# Shaping a minibinder against a Rhodococcus acyltransferase

Our target was an acyltransferase from Rhodococcus: MSALRKIREIVWREAGDRKPVVWTFLVNGVFASTAVPNRVRVQLYRLAGLDIDRTAIIRPGVFFRSENVSIGASTVIGYRVIFDTRQPLSIGKRVAVGPGVTFVDSDHEMSDPERRAGKTVSAPIHIGDGARVSTCSVVLPGVTVGEGAAVGAQSLVKYDCEPHTLYVGTPARPVRPLPV

The starting minibinder was: SIEEAIKEQIKAIESGKLSDEDQIDAVAELLFLLFAAIETGKGSPELLKKAQKTLEKNAKYIKSAYDD

Modelled complex:
Amino acid sequence: MSALRKIREIVWREAGDRKPVVWTFLVNGVFASTAVPNRVRVQLYRLAGLDIDRTAIIRPGVFFRSENVSIGASTVIGYRVIFDTRQPLSIGKRVAVGPGVTFVDSDHEMSDPERRAGKTVSAPIHIGDGARVSTCSVVLPGVTVGEGAAVGAQSLVKYDCEPHTLYVGTPARPVRPLPV
Amino acid sequence: SIEEAIKEQIKAIESGKLSDEDQIDAVAELLFLLFAAIETGKGSPELLKKAQKTLEKNAKYIKSAYDD
């Protein structure tokens, strides 16, 4: 059993039924603080169960709804990025996620006029190696942002993005190919 | 227990035997345990204060990691 797993297992055992509260207190309350340097923050996230490469840079203020997020080598996650996801979210190597980006992997059926937030539907999100998701964009359920794709600031990424292609807008549309 | 894990991490950090990388990892582990102990209400005040002092003595590793 790895040292990381041993330590978090001790903590989760002591937390008992309060594990969800303790987990979010640590991950979203303490580890996200500007007082925590990046190298220490990444290791703290790994201790909490997140699959983050040691070389990643995770800026302060990032929120994780769940531990089911993987972040590859040399990826940078900007300030106050929100991972509002419960399905697997994979972010590859050398990705840049701008400040204020939100990933949302669930939605609701809207067929009931008395409850527009009906049955939950969800689908995983994937961000390919070398992609860039610029400041304040929103990535919706089931989206794949292809390898080397770029998403312009304040875009709503409703549909898959082709590799090596610039997308912008609400909803994001292809603008032009990028050099390979 | 959290208390035993804290004691073990303090001992490791203070041993002088860790590489700089392992020292940073051990400091992160102690920090994790310290805040977990605070939130769960485990650990004596004296042990938690000792953990805090150990972290303060290792501030150079915290600052080095921050410069990334």

Every structure and every change in binding that I describe was computed, and none was measured.

## The central helix and its flanks

The first mutant carried A36→V, and what it produced was weaker predicted binding. In the binder's central helix, helix 2, A36 had rested against the target's V11. With valine, the binder could not be placed reliably. The extra bulk may have been awkward in this particular design, and alanine stayed.

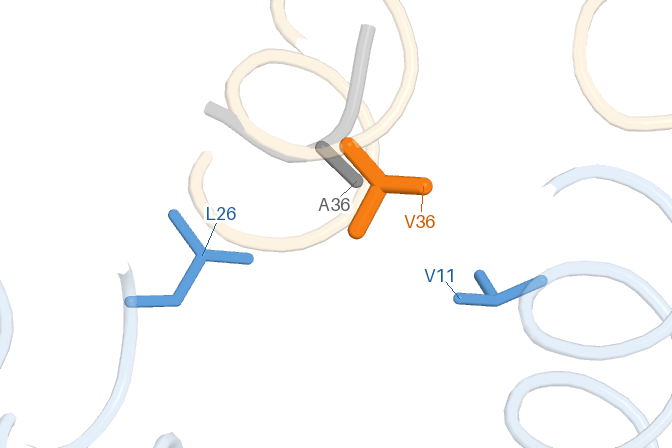
A36→V near target V11 and L26, with the old side chain in gray, the new one in orange and target residues in blue. In every panel, a dashed line is a polar contact in that particular model; the text counts only contacts that most of the models share.

With A5→L/V27→W/F35→L/D68→N, the binder's predicted hold tightened. The new L5 in helix 1 lay against target I7 and I10, where alanine had only grazed I10. Binder W27 brushed target V40, position 35 traded target V30 for L26, and position 68 lost faint contacts with target I57 and R59. Nearby, binder I2 gained a backbone hydrogen bond to target E14, while binder F32 left target L26 and binder E39 lost its salt bridge to target R18. Better hydrophobic coverage may have helped, though no single mutation could be credited. All four were carried forward.

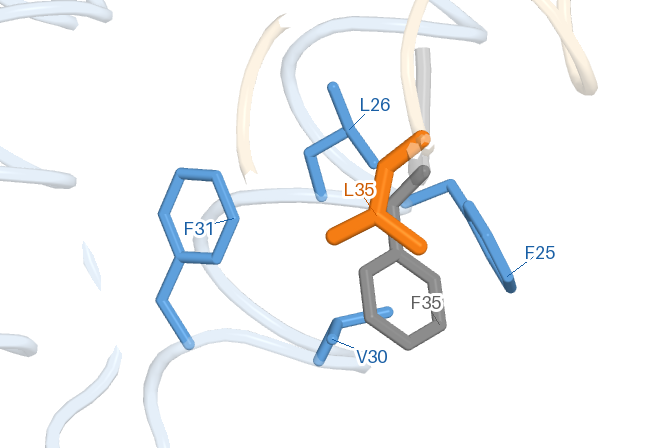
F35→L with target F25, L26, V30 and F31.

Predicted binding for Y66→F seemed level with the best design so far. Either ring, here in helix 3, sat against target P37, suggesting that the hydroxyl added little. Tyrosine was retained.

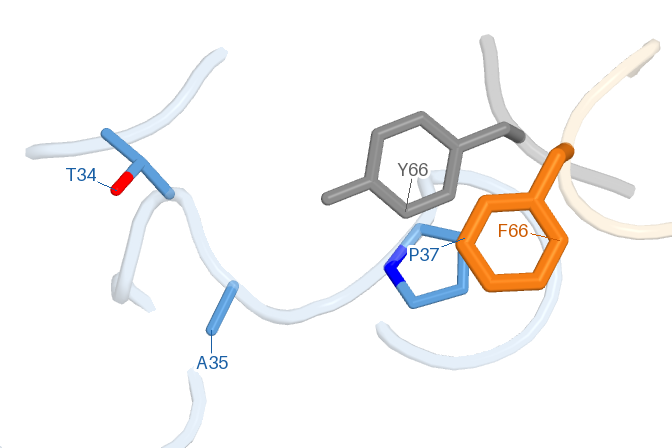
Y66→F beside target T34, A35 and P37.

What E8→R/E21→A/I24→M/F32→N produced was far weaker predicted binding, with no dependable complex. Binder F32 had nestled among target I7, V11, W12, F31, L44, L47 and A48, a greasy pocket that would hardly suit polar asparagine. But alanine also removed the charge that binder E21 had offered target R54, and the other mutations altered side chains near target K6 and R39, so the blame could not be divided. The set was dropped.

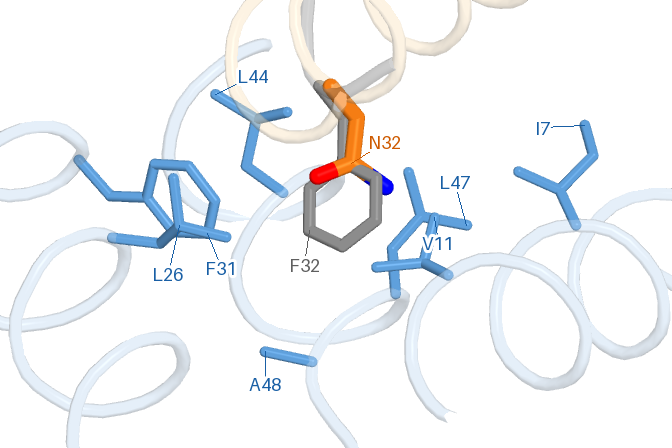
F32→N amid target I7, V11, F31, L44 and L47.

With E8→L, the modelled hold was essentially unchanged. The glutamate had only skimmed target K6, and leucine found no lasting partner. A hydrophobic side chain presumably earned nothing without a surface to cover, and it was not kept.

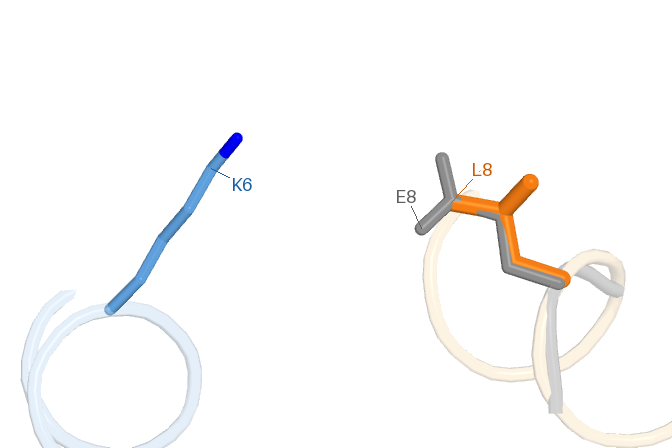
E8→L and target K6.

Computed binding for E39→L came out stronger than for the best design so far. The glutamate, late in helix 2, had made a backbone hydrogen bond to target R18 while lying against target V22 and F25. Leucine kept those hydrophobic neighbours and added target L26. I infer that this patch preferred a nonpolar side chain to a charge that no longer had a salt bridge. L39 was carried forward.

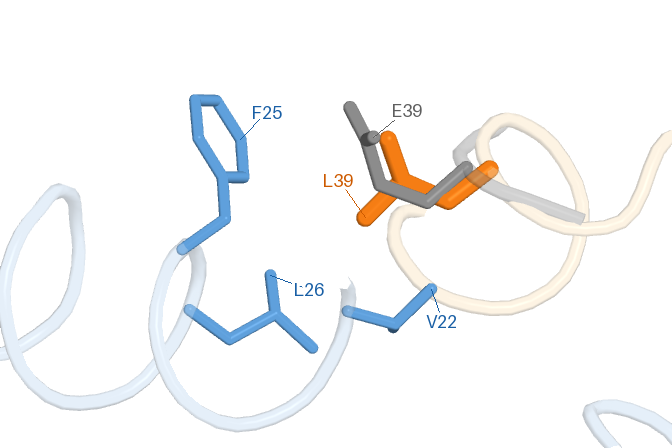
E39→L with target V22, F25 and L26.

## The middle of helix 2 and its neighbours

E14→D/A28→G/L33→A/D67→N produced a large drop in predicted binding, and no trustworthy arrangement emerged. Binder A28 had touched target Q43, and binder L33 had covered target I7. Binder D67 had met target N38 and paired with target R59, while binder E14 had no stable partner. Lost packing, lost charge and glycine's tendency to loosen helices were all plausible causes. None of these mutations survived.

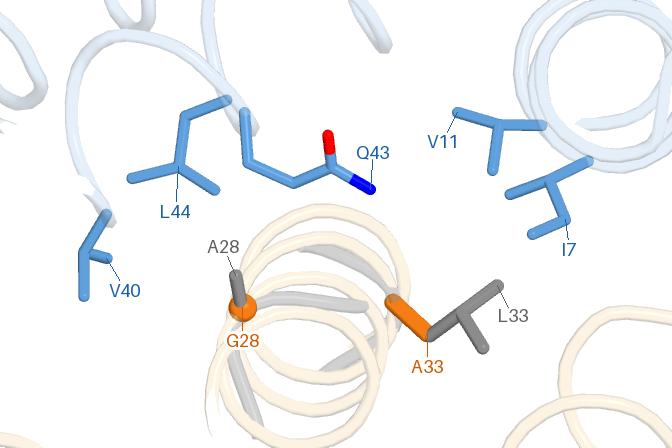
A28→G/L33→A near target I7, V11, V40, Q43 and L44.

With L35→M/Y66→F, the predicted grip loosened. Methionine kept target L26 and reached target V30 and F31 as well. However, phenylalanine lacked the hydrogen bond that binder Y66 now made to the backbone of target A35, and binder W27 came away from target V40. Touching more residues at one position evidently did not guarantee a better design, and the pair was discarded.

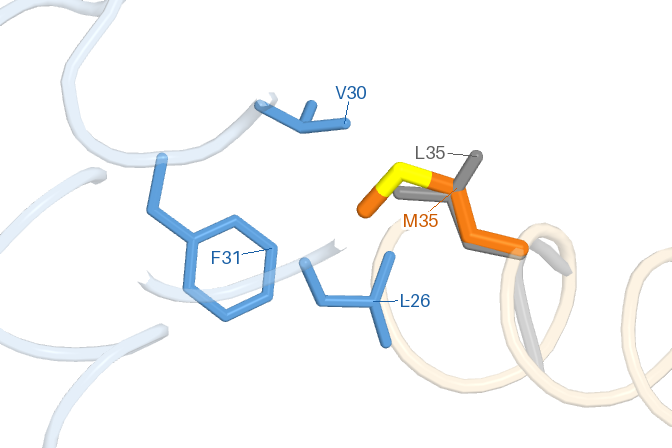
L35→M with target L26, V30 and F31.

For I2→M/L5→D/A28→F/D67→Y, expected binding fell far below the best design so far, and the binder's position became uncertain. Binder I2 had lain against target V11 and E14, and binder L5 against target K6, I7 and I10. Aspartate brought a charge to that largely nonpolar contact, phenylalanine may have crowded target Q43, and tyrosine could not replace the salt bridge to target R59. Any of these could have mattered, and all were rejected.

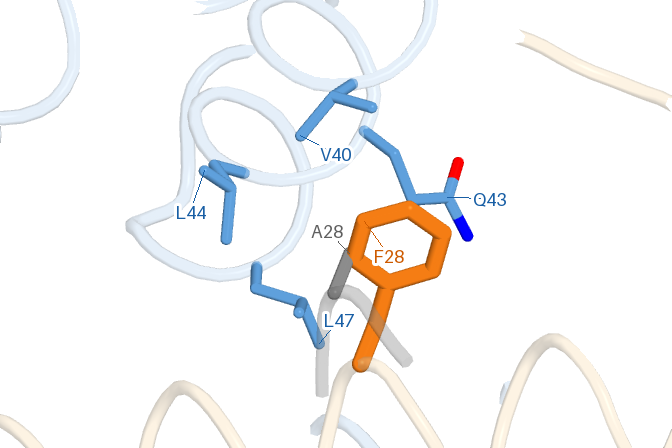
A28→F facing target V40, Q43, L44 and L47.

What F32→I produced, all by itself, was far weaker predicted binding. Phenylalanine had filled the pocket lined by target V11, W12, F31, L47 and their neighbours, and with isoleucine no convincing complex formed. Here we had the position isolated. Isoleucine is hydrophobic too, but smaller and branched near the backbone, so the pocket apparently needed the reach or flat shape of the ring. F32 stayed.

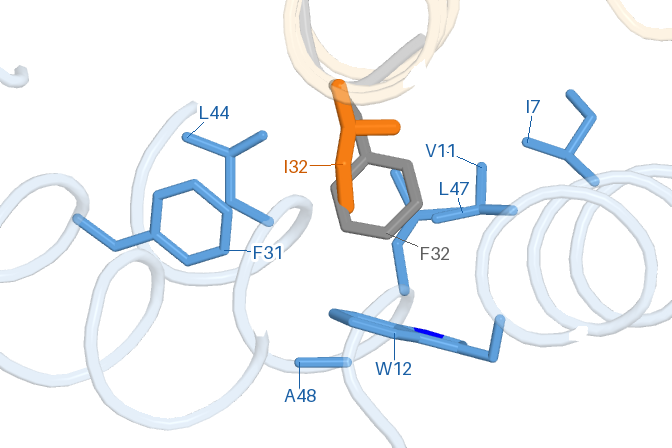
F32→I among target I7, V11, W12, F31, L44, L47 and A48.

With L5→V/E21→I/F32→I/D67→T, the computed hold loosened drastically, again without a reliable structure. The mutations shortened the side chain over target I7 and I10 and removed the acids paired with target R39 and R59. Since F32→I alone had been enough for such a loss, we learned little about its companions, and the set was left behind.

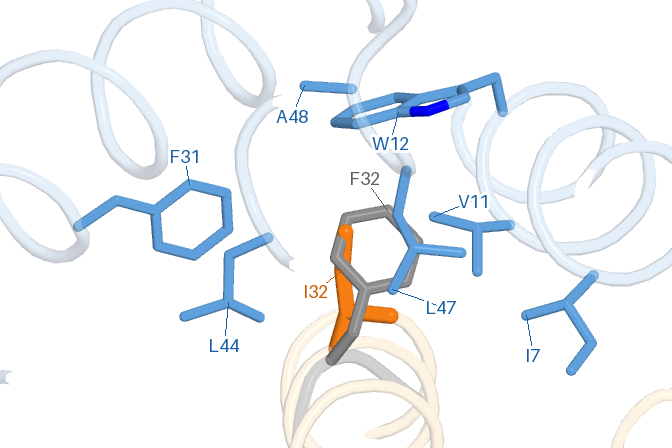
F32→I with target V11, W12, F31 and L47 among the surrounding residues.

## The edges of the interface

Predicted binding for A12→K/Y66→F seemed about equal to the best design so far. Binder position 12 made no persistent contact before or after. Phenylalanine gave up the hydrogen bond to target A35 but stayed on target P37. That hinted, without proving it, that methionine had been the costly half of L35→M/Y66→F. Neither mutation was adopted.

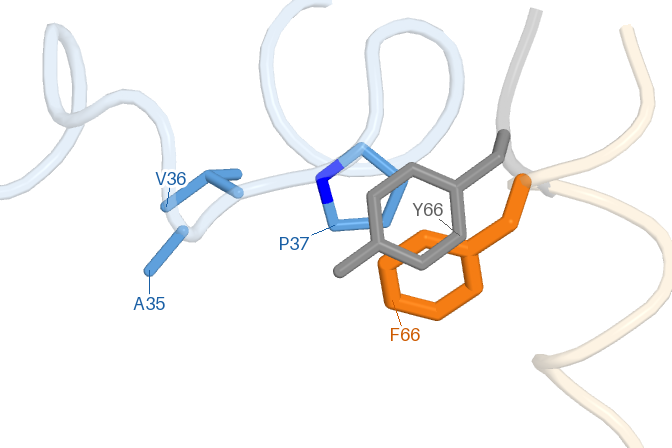
Y66→F beside target A35, V36 and P37.

E21→W/K42→G produced weaker modelled binding. Tryptophan, early in helix 2, leaned on target R39 and R54 but forfeited glutamate's salt bridge to R39. In the binder's loop, glycine lost lysine's light touch on target E14. Each mutation removed a charge facing an opposite one, so either could have been responsible, and both were dropped.

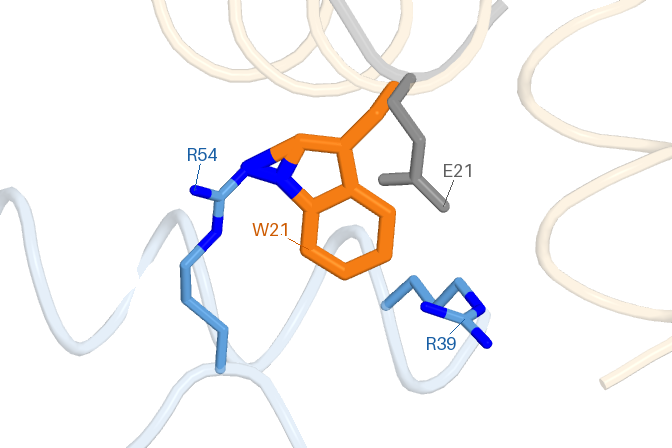
E21→W with target R39 and R54.

With L5→R/F32→S/T40→W/A65→E, the predicted hold weakened greatly, and no credible docking remained. Serine removed the ring from the hydrophobic pocket, an obvious suspect by now. Yet charges also replaced binder L5, beside target I7 and I10, and binder A65, beside target P37 and R39, while bulky tryptophan replaced the threonine on target A15. These effects could not be separated, and nothing was kept.

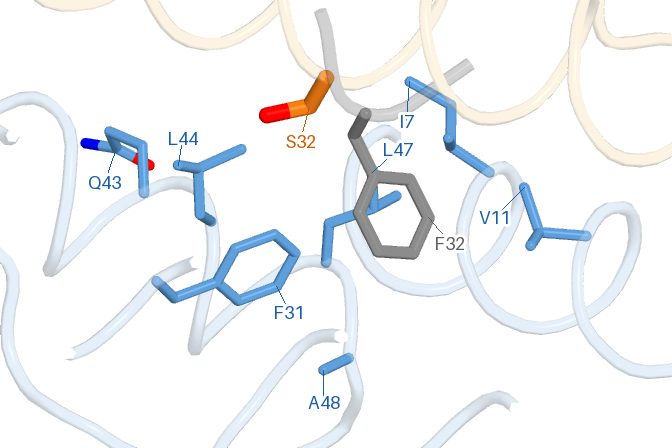
F32→S amid target I7, V11, F31, L44 and L47.

For E21→D/A36→V, predicted binding rose above the best design so far. The shorter aspartate preserved the salt bridge to target R39 and added a backbone hydrogen bond to it, while valine sat on target V11 as alanine had. Binder K42 settled against target E14, although binder F32 lost target I7 and L44, and binder L33 also lost target I7. Remember that A36→V alone had hurt the starting design. Aspartate or the intervening mutations may have changed how it fitted, but the contacts did not settle this. Both were carried forward.

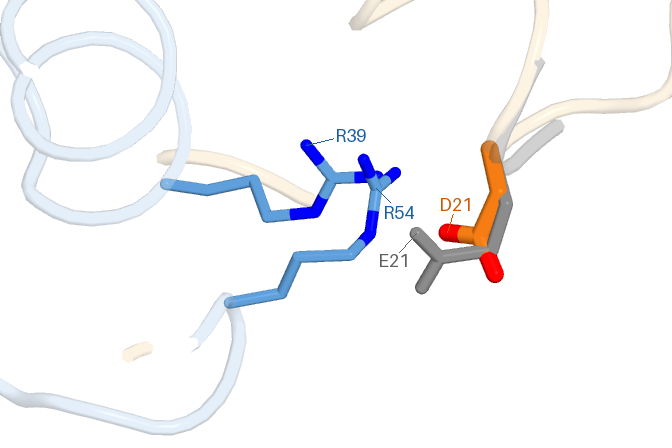
E21→D with target R39 and R54.

## Around target P37 and R39

What A65→Y produced was practically unaltered predicted binding. Alanine in helix 3 had touched target P37, whereas tyrosine lay against target R39. One contact seemed simply to have replaced another, and alanine remained.

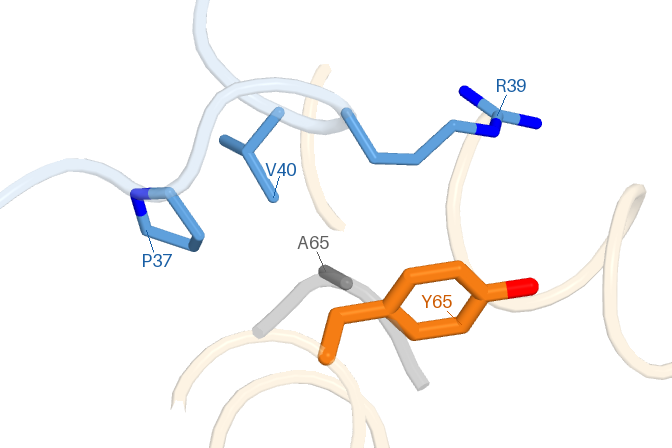
A65→Y near target P37, R39 and V40.

With Y66→F, tried alone on this newer design, the modelled hold stayed about the same. The hydrogen bond to the backbone of target A35 disappeared, and the ring remained on target P37. The hydroxyl again looked dispensable, but with no gain the mutation was not taken up.

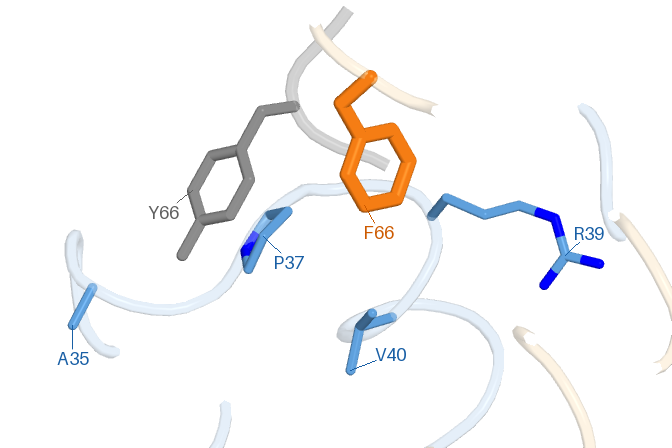
Y66→F with target A35, P37, R39 and V40.

Computed binding for I24→A was lower than for the best design so far. Isoleucine had lain along target R39, which alanine scarcely reached. Binder Y66 picked up contact with that arginine, and binder A65 lost target P37. Arginine has a nonpolar stem as well as a charged tip, and covering it was probably what isoleucine had contributed. I24 stayed.

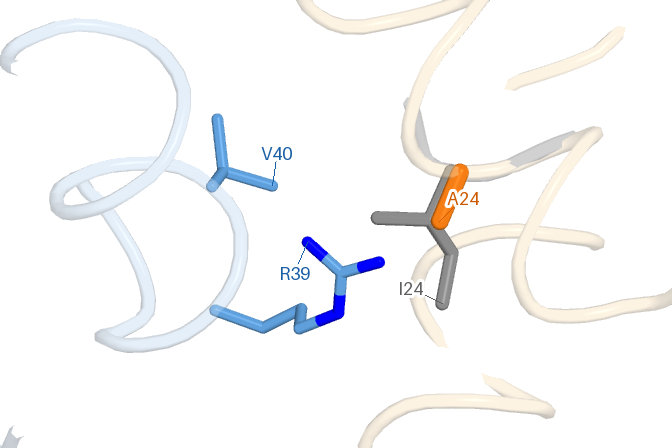
I24→A beside target R39 and V40.

## The interface as a whole

The best design overall carried A5→L/E21→D/V27→W/F35→L/A36→V/E39→L/D68→N. It was predicted to bind far better than the start, and its interface was modelled with confidence.

Its sequence was: SIEELIKEQIKAIESGKLSDDDQIDAWAELLFLLLVAILTGKGSPELLKKAQKTLEKNAKYIKSAYDN

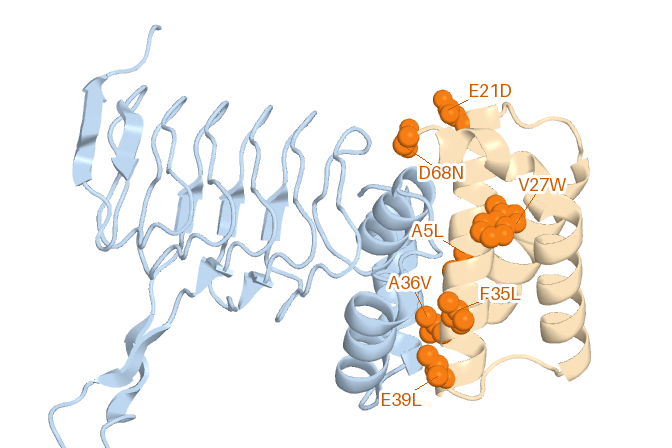
The final complex, with the target in pale blue, the binder in pale orange and side chains that differ from the start as orange spheres.

So what did this target want? The predictions favored phenylalanine at binder position 32, in the pocket of target V11, W12, F31, L47 and A48, where even isoleucine failed. They favored leucine over glutamate at binder position 39, against target V22, F25 and L26. Binder L5, L35 and V36 extended that nonpolar face over target I10, L26 and V11, though each succeeded only alongside other mutations.

At the charged edge, the favored design offered acids, binder D21 to target R39 and binder D25 to target R39 and R54, with a substantial hydrophobic side chain at binder position 24 lying along R39. At binder position 66, either tyrosine or phenylalanine served against target P37.

The clearest things to avoid were losing the ring at binder position 32 and trimming position 24 to alanine. More tentatively, since these changes came in groups, the predictions disfavored a charge at binder position 5, glycine or a large ring at 28, methionine at 35 and removal of the acid at 21.